# Molecular recognition of a GIN domain by a minibinder

The target was a putative auto-transporter adhesin head GIN domain-containing protein from Sphingobacterium.

Target sequence: MKKLGLGAILYFIAQFGFAQTKQNVGTFNSVDVTDKIQVELIHGKSNEVVIEGDNSENIQVVNTNGALRIKMNTLNALQGNNVNVKVYYDALKSVSAKKGAKLINRDADQLVSDQLSVSAAEGGLIVMHVQAKKVDVKATSGSTISLIGKSITQDVISNFGGKYEGKDLLTDVSNVTVNGGGKAEVYAKDSIVAKTRAGGVIDVYGKPAHKSEKKLAGGMINYK

Starting binder sequence: MSEKEIAEAIAFVMRQINERGVPDELYEGIFEQTEKFLEEEGRGVSEEDFNEILEKAKAEQAQ

Predicted complex (target, then binder):
């Protein structure tokens, strides 16, 4: 039987003392959160996930080929306790939140990426500080995405009542589509392409000189 | 077509998406193909028309 190192023993004991589980999950470049779990993204190279709270044993963390998925082991069985997850990441290309999950970062942990995909569905919430060259945003089914920071370009799709709060993501070029109601707020310094299908609202900040608009079956495109 | 007729066609397409459980990644392609269909045909969308729209959206994504 292999001897456990002193560091490994101390790590295990500390986890029990503070209702906290630490896992090294290997390298990943995407994070998917579901099942009402709240995740905070923290910039760091440790590839660790820290789970806090009384219900921590019911959180499943799986890394499949660099795609980190965080979900509940059991269907709604343990709703009585708050569980908070911290994910230490080096570099990300994709983040998603669905089924009421929340995915956040703080300004100090601004996500820096050449190309970032941000998606939310089914009541998911994402609030992120980002700096990118391109951001792809998809908000569907009553979800909300709020982005703060800078990007050269952004492509935004809001479907079926999705909400995008991106007036504080300063971009040069934005391409925005709202299908089936909902709202998108964007900042575009130079150019905007804005489309609505079956209603919805697009609010455009930044006073872009180049504007392209298309409305099919209603909607509003407002310049602020 | 009138704006009312266009709205009804899009509402029908949205119902088809929901009833068939179409994957999210196909939504934008379906809406784009619906716009092309309405411009080219100038009429509402039947269930058979939606089948063609869906197949075209799938083909566009596969490229």
């Amino acid at each position: 039987m292999k001897k456990l190192g002193l560091g490994a023993i101390l790590y295990f004991i500390a986890q029990f003392g503070f209702a906290q589980t630490k896992q090294n999950v290997g390298t990943f470049n995407s994070v998917d959160v579901t099942d009402k779990i709240q995740v905070e993204l923290i910039h760091g190279k440790s590839n660790e996930v820290v789970i806090e709270g009384d219900n921590s044993e019911n959180i499943q963390v799986v890394n499949t080929n660099g795609a980190l998925r965080i979900k509940m082991n059991t269907l709604n069985a343990l709703q009585g306790n708050n569980v908070n997850v911290k994910v230490y990441y080096d570099a990300l290309k994709s983040v998603s939140a669905k089924k009421g999950a929340k995915l956040i970062n703080r300004d100090a942990d601004q996500l820096v990426s050449d190309q970032l995909s941000v998606s939310a569905a089914e009541g998911g919430l994402i609030v992120m500080h980002v700096q990118a060259k391109k951001v792809d945003v998809k908000a569907t089914s009553g979800s909300t995405i709020s982005l703060i920071g800078k990007s050269i370009t952004q492509d935004v799709i809001s479907n079926f009542g999705g909400k995008y709060e991106g007036k504080d993501l300063l971009t040069d070029v934005s391409n925005v589509t709202v299908n089936g109601g909902g709202k998108a707020e964007v900042y575009a310094k130079d150019s905007i392409v804005a489309k609505t299908r079956a209603g919805g609202v697009i609010d455009v900040y930044g006073k872009p000189a180049h504007k392209s608009e298309k409305k099919l079956a209603g909607g509003m495109i407002n310049y602020k | 077509m009138s704006e009312k007729e266009i709205a009804e066609a899009i509402a029908f397409v949205m119902r088809q998406i929901n009833e068939r459980g179409v994957p999210d990644e196909l939504y934008e392609g379906i809406f784009e193909q619906t716009e092309k269909f309405l411009e080219e045909e100038g009429r509402g969308v039947s269930e058979e028309d939606f089948n063609e729209i869906l197949e075209k959206a799938k083909a566009e994504q596969a490229q």

All structures and binding effects described here were predicted by computation, and none was measured.

## Helix 2 and the target's strands

Round 1 paired Glu32Asp with Glu35Asp in the binder's second helix, and predicted affinity was essentially unchanged. Asp32 formed a salt bridge with target Arg197, which Glu32 had only grazed. Asp35 kept its own bridge to that arginine but lost the longer glutamate's bridge to target Lys214 and its packing against Leu216. The gains and losses may have cancelled. The starting sequence remained the working design.

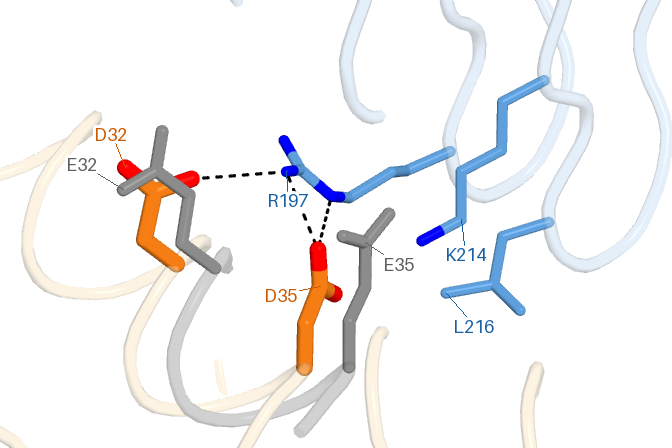
Glu32Asp and Glu35Asp beside target Arg197, Lys214 and Leu216, with old side chains in gray, new ones in orange and target residues in blue. Dashes in these pictures mark polar contacts in a single prediction; the discussion ignores those that don't recur across predictions.

In round 2, Tyr27Lys was predicted to weaken binding and was set aside. The tyrosine, also on helix 2, had rested against target Asn159 and Phe160, whereas the lysine variant could not be placed reliably. A flexible, charged chain is probably a poor substitute for a flat ring beside an aromatic surface.

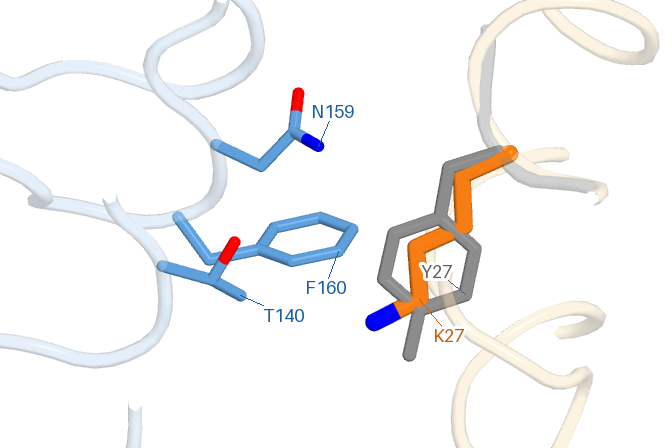
Tyr27Lys overlaid on the earlier design's pose, near target Thr140, Asn159 and Phe160.

## Both helices, from target Leu216 to Phe160

Round 3 combined Ile10Phe in helix 1 with Glu35Asp, and predicted affinity was higher. Ile10 had touched target Ala198 and Leu216; the phenylalanine lay against Arg197 and Leu216. Asp35 again kept only Arg197. Elsewhere, binder Glu3 gained a hydrogen bond to the backbone of target Gly218, and binder Ile6 met target Ala217. An aromatic ring can pack well along an arginine, although this round alone could not apportion the benefit. Both mutations entered the working design.

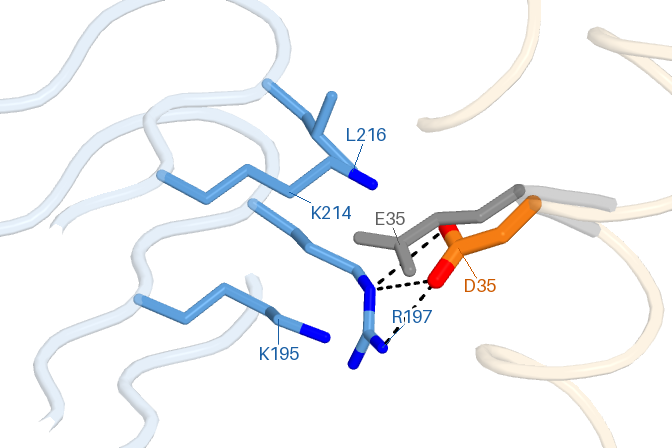
Glu35Asp with target Lys195, Arg197, Lys214 and Leu216.

Glu3Met and Ile17Val, both in helix 1, gave much lower predicted affinity in round 4 and were dropped. Glu3 had contacted target Ala217 and the Gly218 backbone, while Ile17 had leaned on target Phe160. The variant had no dependable binding mode. A methionine side chain cannot reproduce the glutamate's hydrogen bonding, and valine has less reach than isoleucine, so either could have contributed.

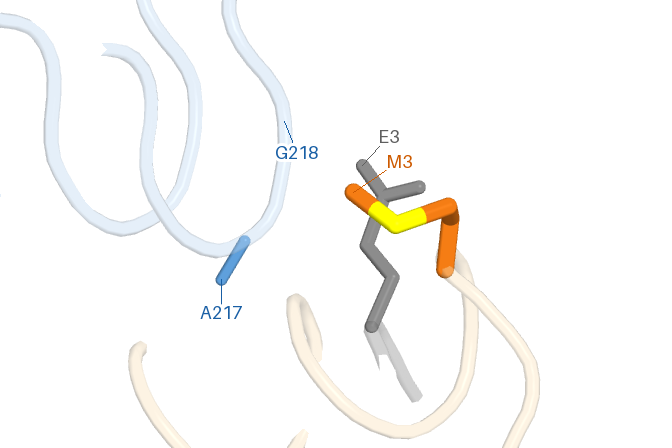
Glu3Met beside target Ala217 and Gly218.

Round 5 tested Phe31Glu alone, which was predicted to weaken binding greatly. From helix 2, the ring had packed against target Phe160, Asn179 and Arg197; without it, the binder's position became uncertain. Despite the nearby arginine, this site appeared to need a broad nonpolar surface more than a negative charge. Phe31 stayed.

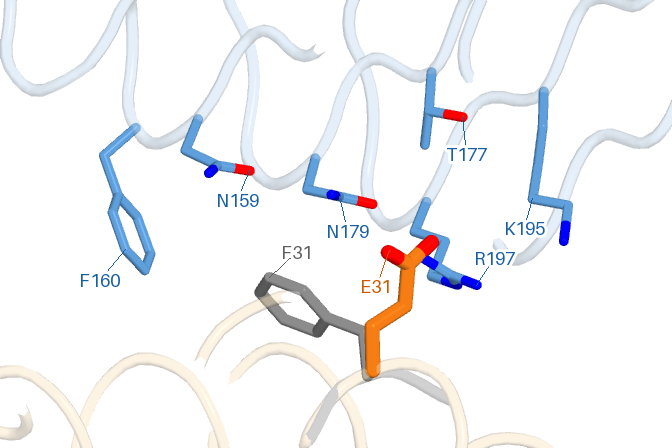
Phe31Glu superimposed on the earlier pose, among target residues including Phe160, Asn179 and Arg197.

Round 6 introduced Ile6Lys and Asp35Tyr. Predicted affinity fell sharply, and neither was kept. Ile6, on helix 1, had touched target Ala217, and Asp35 had paired with target Arg197. No credible complex emerged for the variant. Placing a charge at a nonpolar contact and removing a salt bridge were both plausible causes.

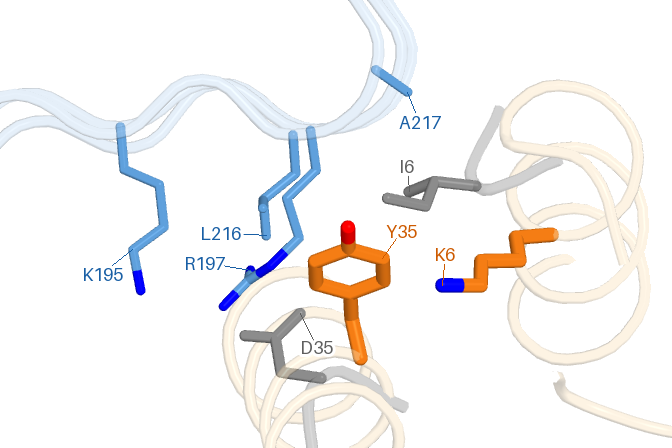
Ile6Lys and Asp35Tyr overlaid on the earlier pose, with target Lys195, Arg197, Leu216 and Ala217.

## Side chains facing target Arg197 and Phe160

In round 7, Glu32Asn lowered predicted affinity and was not retained. The asparagine formed a hydrogen bond to target Arg197, where the glutamate had made little contact, but binder Glu3 lost its bond to target Gly218. That loss, or the removal of a negative charge near a basic patch, may have outweighed the new bond in this sequence.

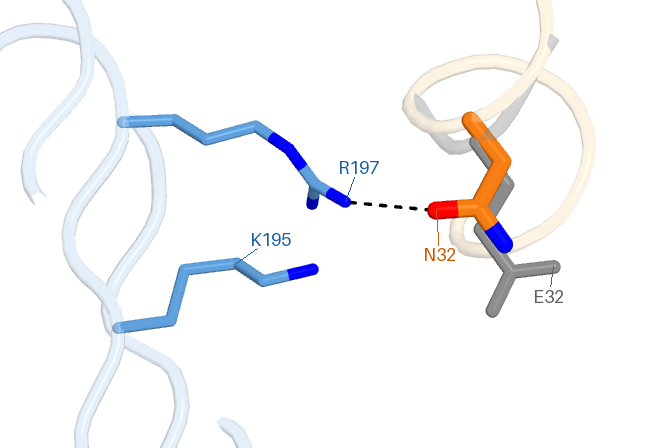
Glu32Asn near target Lys195 and Arg197.

Ile17Glu, in round 8, was predicted to weaken binding severely. The isoleucine had covered part of target Phe160, and the glutamate variant had no well-defined placement. A carboxylate pressed against a phenyl ring sheds water without finding a charged partner, which could explain the penalty. The working design kept Ile17.

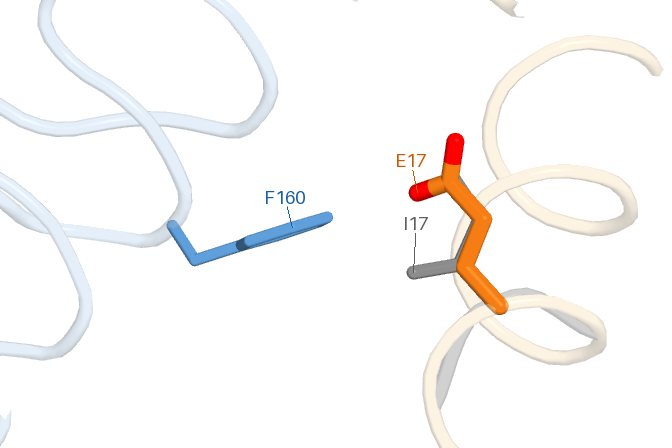
Ile17Glu superimposed on the earlier pose beside target Phe160.

Round 9 joined Glu3Asp to Phe31Glu, and predicted affinity was far lower. The contacts of Glu3 with target Ala217 and Gly218, and of Phe31 with target Phe160, Asn179 and Arg197, gave way to an unresolved interface. Phe31Glu alone had caused a large loss in round 5, so little could be learned about Asp3. Both were discarded.

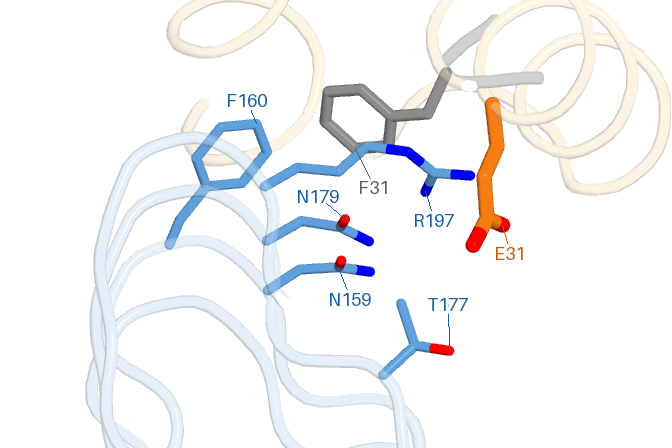
Phe31Glu overlaid on the earlier pose, with target Asn159, Phe160, Thr177, Asn179 and Arg197.

With Ile6Val and Glu32Tyr in round 10, predicted affinity again dropped steeply, and the working design stood. Ile6 had rested on target Ala217, while Glu32 had only brushed target Arg197. The variant could not be positioned with confidence, and these modest earlier contacts did not explain so large an effect.

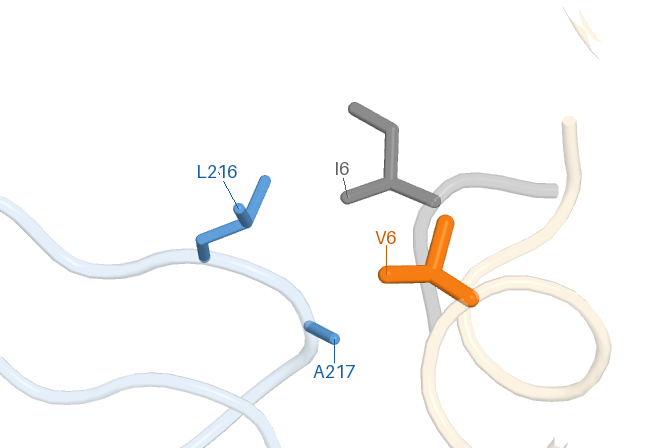
Ile6Val beside target Leu216 and Ala217.

## The target's basic patch and its neighbors

Round 11 restored the original glutamate through Asp35Glu, which was predicted to strengthen binding and was carried forward. Aspartate had reached only target Arg197. Glutamate, one methylene longer, formed salt bridges with target Lys195, Arg197 and Lys214 and lay against Leu216, so reach was the likely advantage. Binder Glu28 also gained a hydrogen bond to target Asn179, while binder Ile6 and Met14 lost touch with target Ala217 and Gly180, respectively. The working design now differed from the start only by Ile10Phe, which marked that mutation as favorable in its own right.

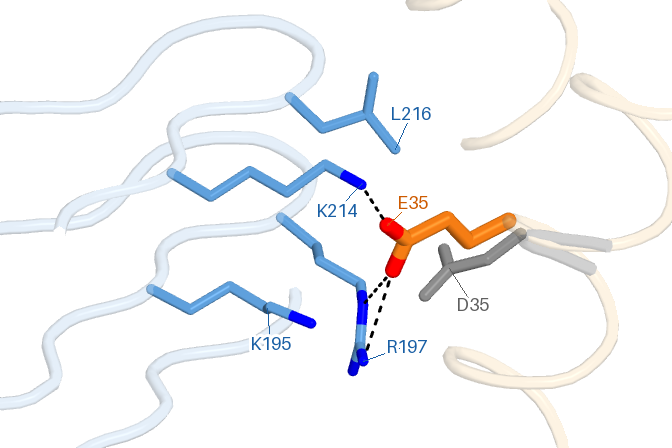
Asp35Glu among target Lys195, Arg197, Lys214 and Leu216.

Round 12 tried Ile6Val with Phe31Trp; predicted affinity was lower, and neither was adopted. Ile6 had by then settled against target Leu216, whereas valine merely skimmed Ala217. Tryptophan preserved the phenylalanine's contacts, added target Gly180 and hydrogen-bonded to Asn159. Elsewhere, binder Asp24 gained a backbone hydrogen bond with target Lys138, and binder Met14 left target Ala198. The cost could have come from lost packing at position 6 or from accommodating the larger ring.

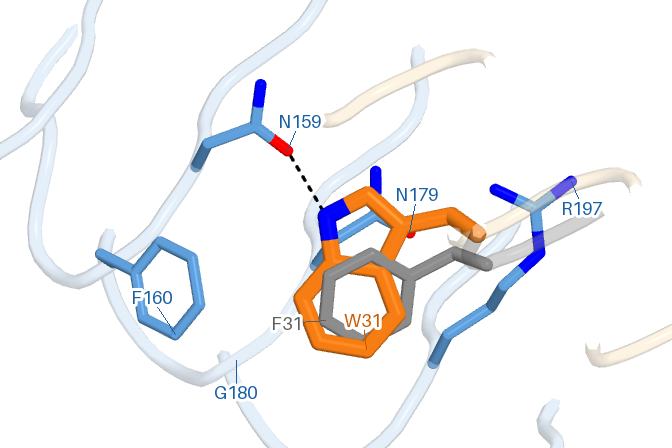
Phe31Trp with target Asn159, Phe160, Asn179, Gly180 and Arg197.

Glu32Asp and Gln61Ala left predicted affinity about level in round 13 and were not carried forward. Asp32 again turned a marginal contact with target Arg197 into a salt bridge, but binder Phe10 and Glu28 both lost that arginine. Phe10 picked up target Ala217, and Glu28 also traded target Asn179 for Lys138 and Asn159. The contacts seemed to have been redistributed without net benefit. Position 61, on helix 3, had no lasting contact with the target as either residue.

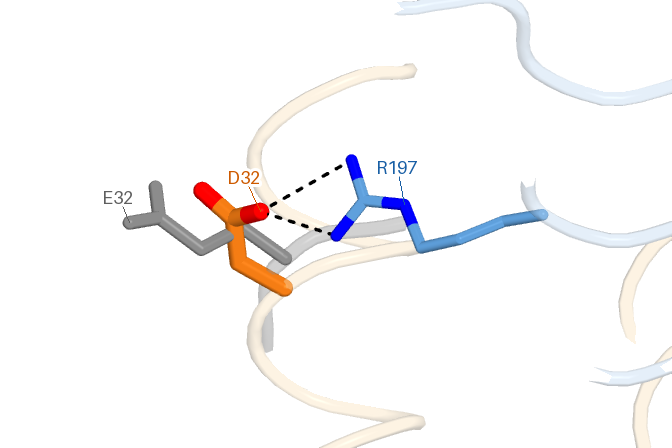
Glu32Asp beside target Arg197.

In round 14, Phe31Asp and Glu35Trp were together predicted to weaken binding drastically, and both were rejected. No trustworthy arrangement of the complex was found. The pair removed the ring lying against target Phe160, Asn179 and Arg197, along with the carboxylate serving Lys195, Arg197 and Lys214. Both losses probably mattered, though their shares could not be separated.

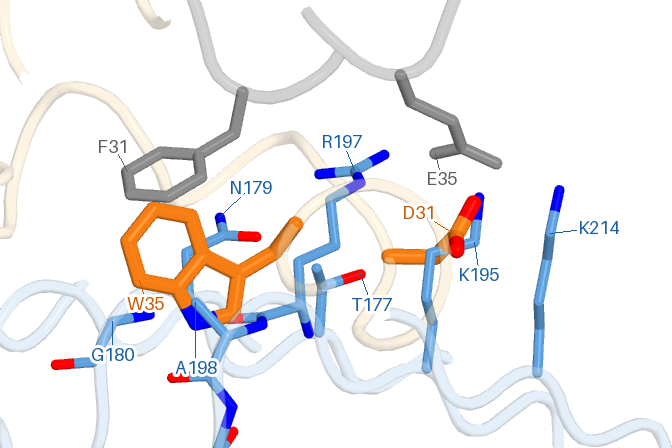
Phe31Asp and Glu35Trp overlaid on the earlier pose, with target residues including Asn179, Lys195, Arg197 and Lys214.

## Around target Ile157, Phe160 and Asn179

Round 15 brought Glu28His and Glu32Asn into helix 2. Predicted affinity rose, and both joined the working design. Glu28 had touched target Ile157, hydrogen-bonded to Asn179 and formed a salt bridge with Arg197. Histidine preserved the Ile157 and Asn179 contacts, added packing against Thr177 and held Arg197 through a hydrogen bond. Asn32 also bonded to that arginine, which Glu32 had scarcely reached, and binder Met14 shifted from target Ala198 to Gly180.

Histidine's ring offers both a flat face and polar nitrogens, which may suit this mixed surface. Glu32Asn alone had been unfavorable in round 7, when the binder carried Glu28 and Asp35. Either its effect depended on its neighbors or His28 more than offset its cost; the histidine was never tested alone.

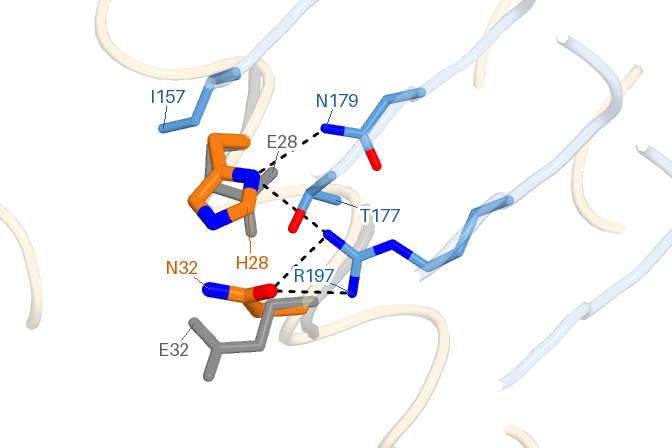
Glu28His and Glu32Asn with target Ile157, Thr177, Asn179 and Arg197.

Asn18Ala, in round 16, made no appreciable difference to predicted affinity. The asparagine on helix 1 had made only glancing contact with target Phe160, and alanine made no persistent contact. Binder Met14 moved back from target Gly180 to Ala198. Position 18 appeared peripheral, and the working design kept its asparagine.

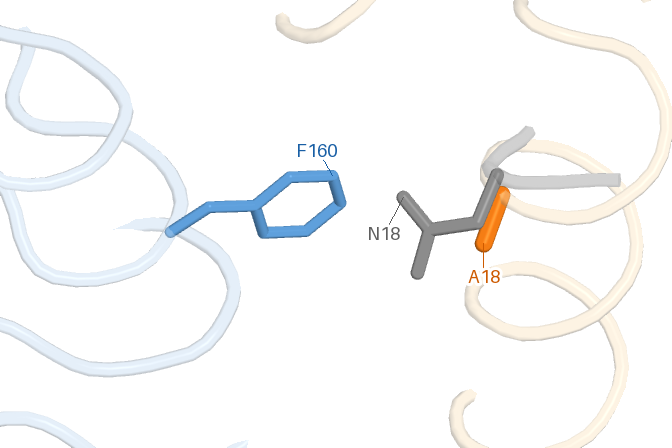
Asn18Ala near target Phe160.

Round 17 combined His28Trp with Phe31Asp, giving far lower predicted affinity, and neither was taken up. The variant's binding geometry remained uncertain. Tryptophan may have been too bulky to reproduce the histidine's hydrogen bonds to target Asn179 and Arg197, while aspartate removed the ring packed against target Phe160, Asn179, Gly180 and Arg197. Every variant with an acid at position 31 had fared very poorly, so Trp28 could not be judged separately.

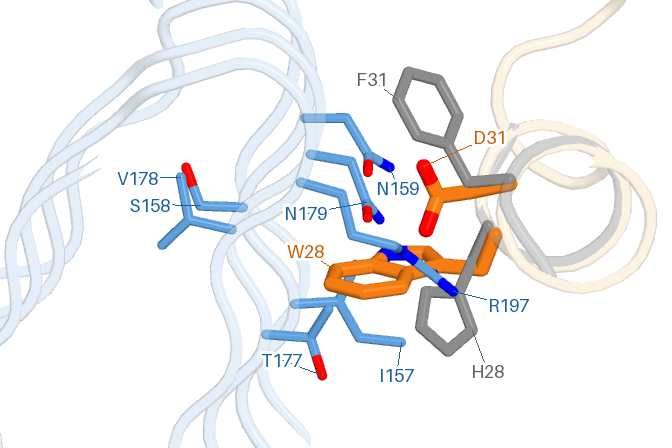
His28Trp and Phe31Asp superimposed on the earlier pose, with target residues including Ile157, Thr177, Asn179 and Arg197.

## The whole interface

The best design of the series was the one from round 15. It differed from the start by Ile10Phe, Glu28His and Glu32Asn, and its predicted affinity was much higher, with a confidently modelled interface.

Final binder sequence: MSEKEIAEAFAFVMRQINERGVPDELYHGIFNQTEKFLEEEGRGVSEEDFNEILEKAKAEQAQ

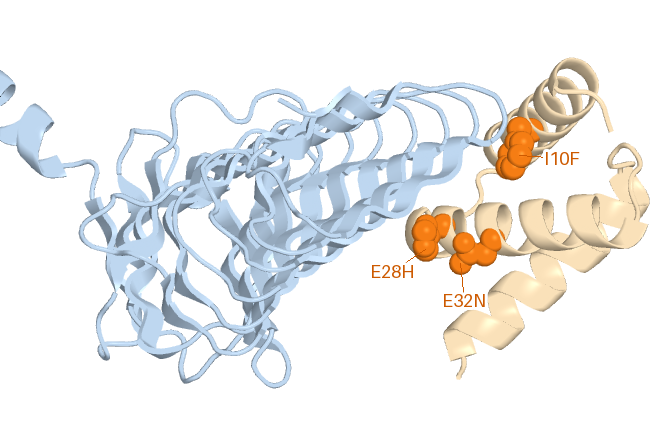
The final complex, with the target in pale blue, the binder in pale orange and side chains that differ from the start as orange spheres.

The predictions favored a binder that covered the target's nonpolar residues with aromatic and aliphatic side chains. Binder Met14, Ile17, Tyr27 and Phe31 gathered around target Phe160, while binder Ile6 and Phe10 covered target Leu216. At position 10, where the ring also met target Arg197, phenylalanine was preferred to isoleucine.

On the polar side, the predictions favored a long acidic side chain at binder position 35, able to span target Lys195, Arg197 and Lys214, with binder Glu39 also pairing with Lys214. Binder His28 and Asn32 were favored as a pair, supplying hydrogen bonds to target Arg197 and, through the histidine, packing against Ile157 and Thr177.

The clearest changes to avoid were charges in the cluster around target Phe160: an acid at binder position 17 or 31, or lysine at 27. Shortening Glu35 was also disfavored, and replacements of Ile6 fared poorly, though only ever in combination. A new salt bridge or hydrogen bond did not by itself ensure higher predicted affinity, and had to be weighed against the contacts lost elsewhere.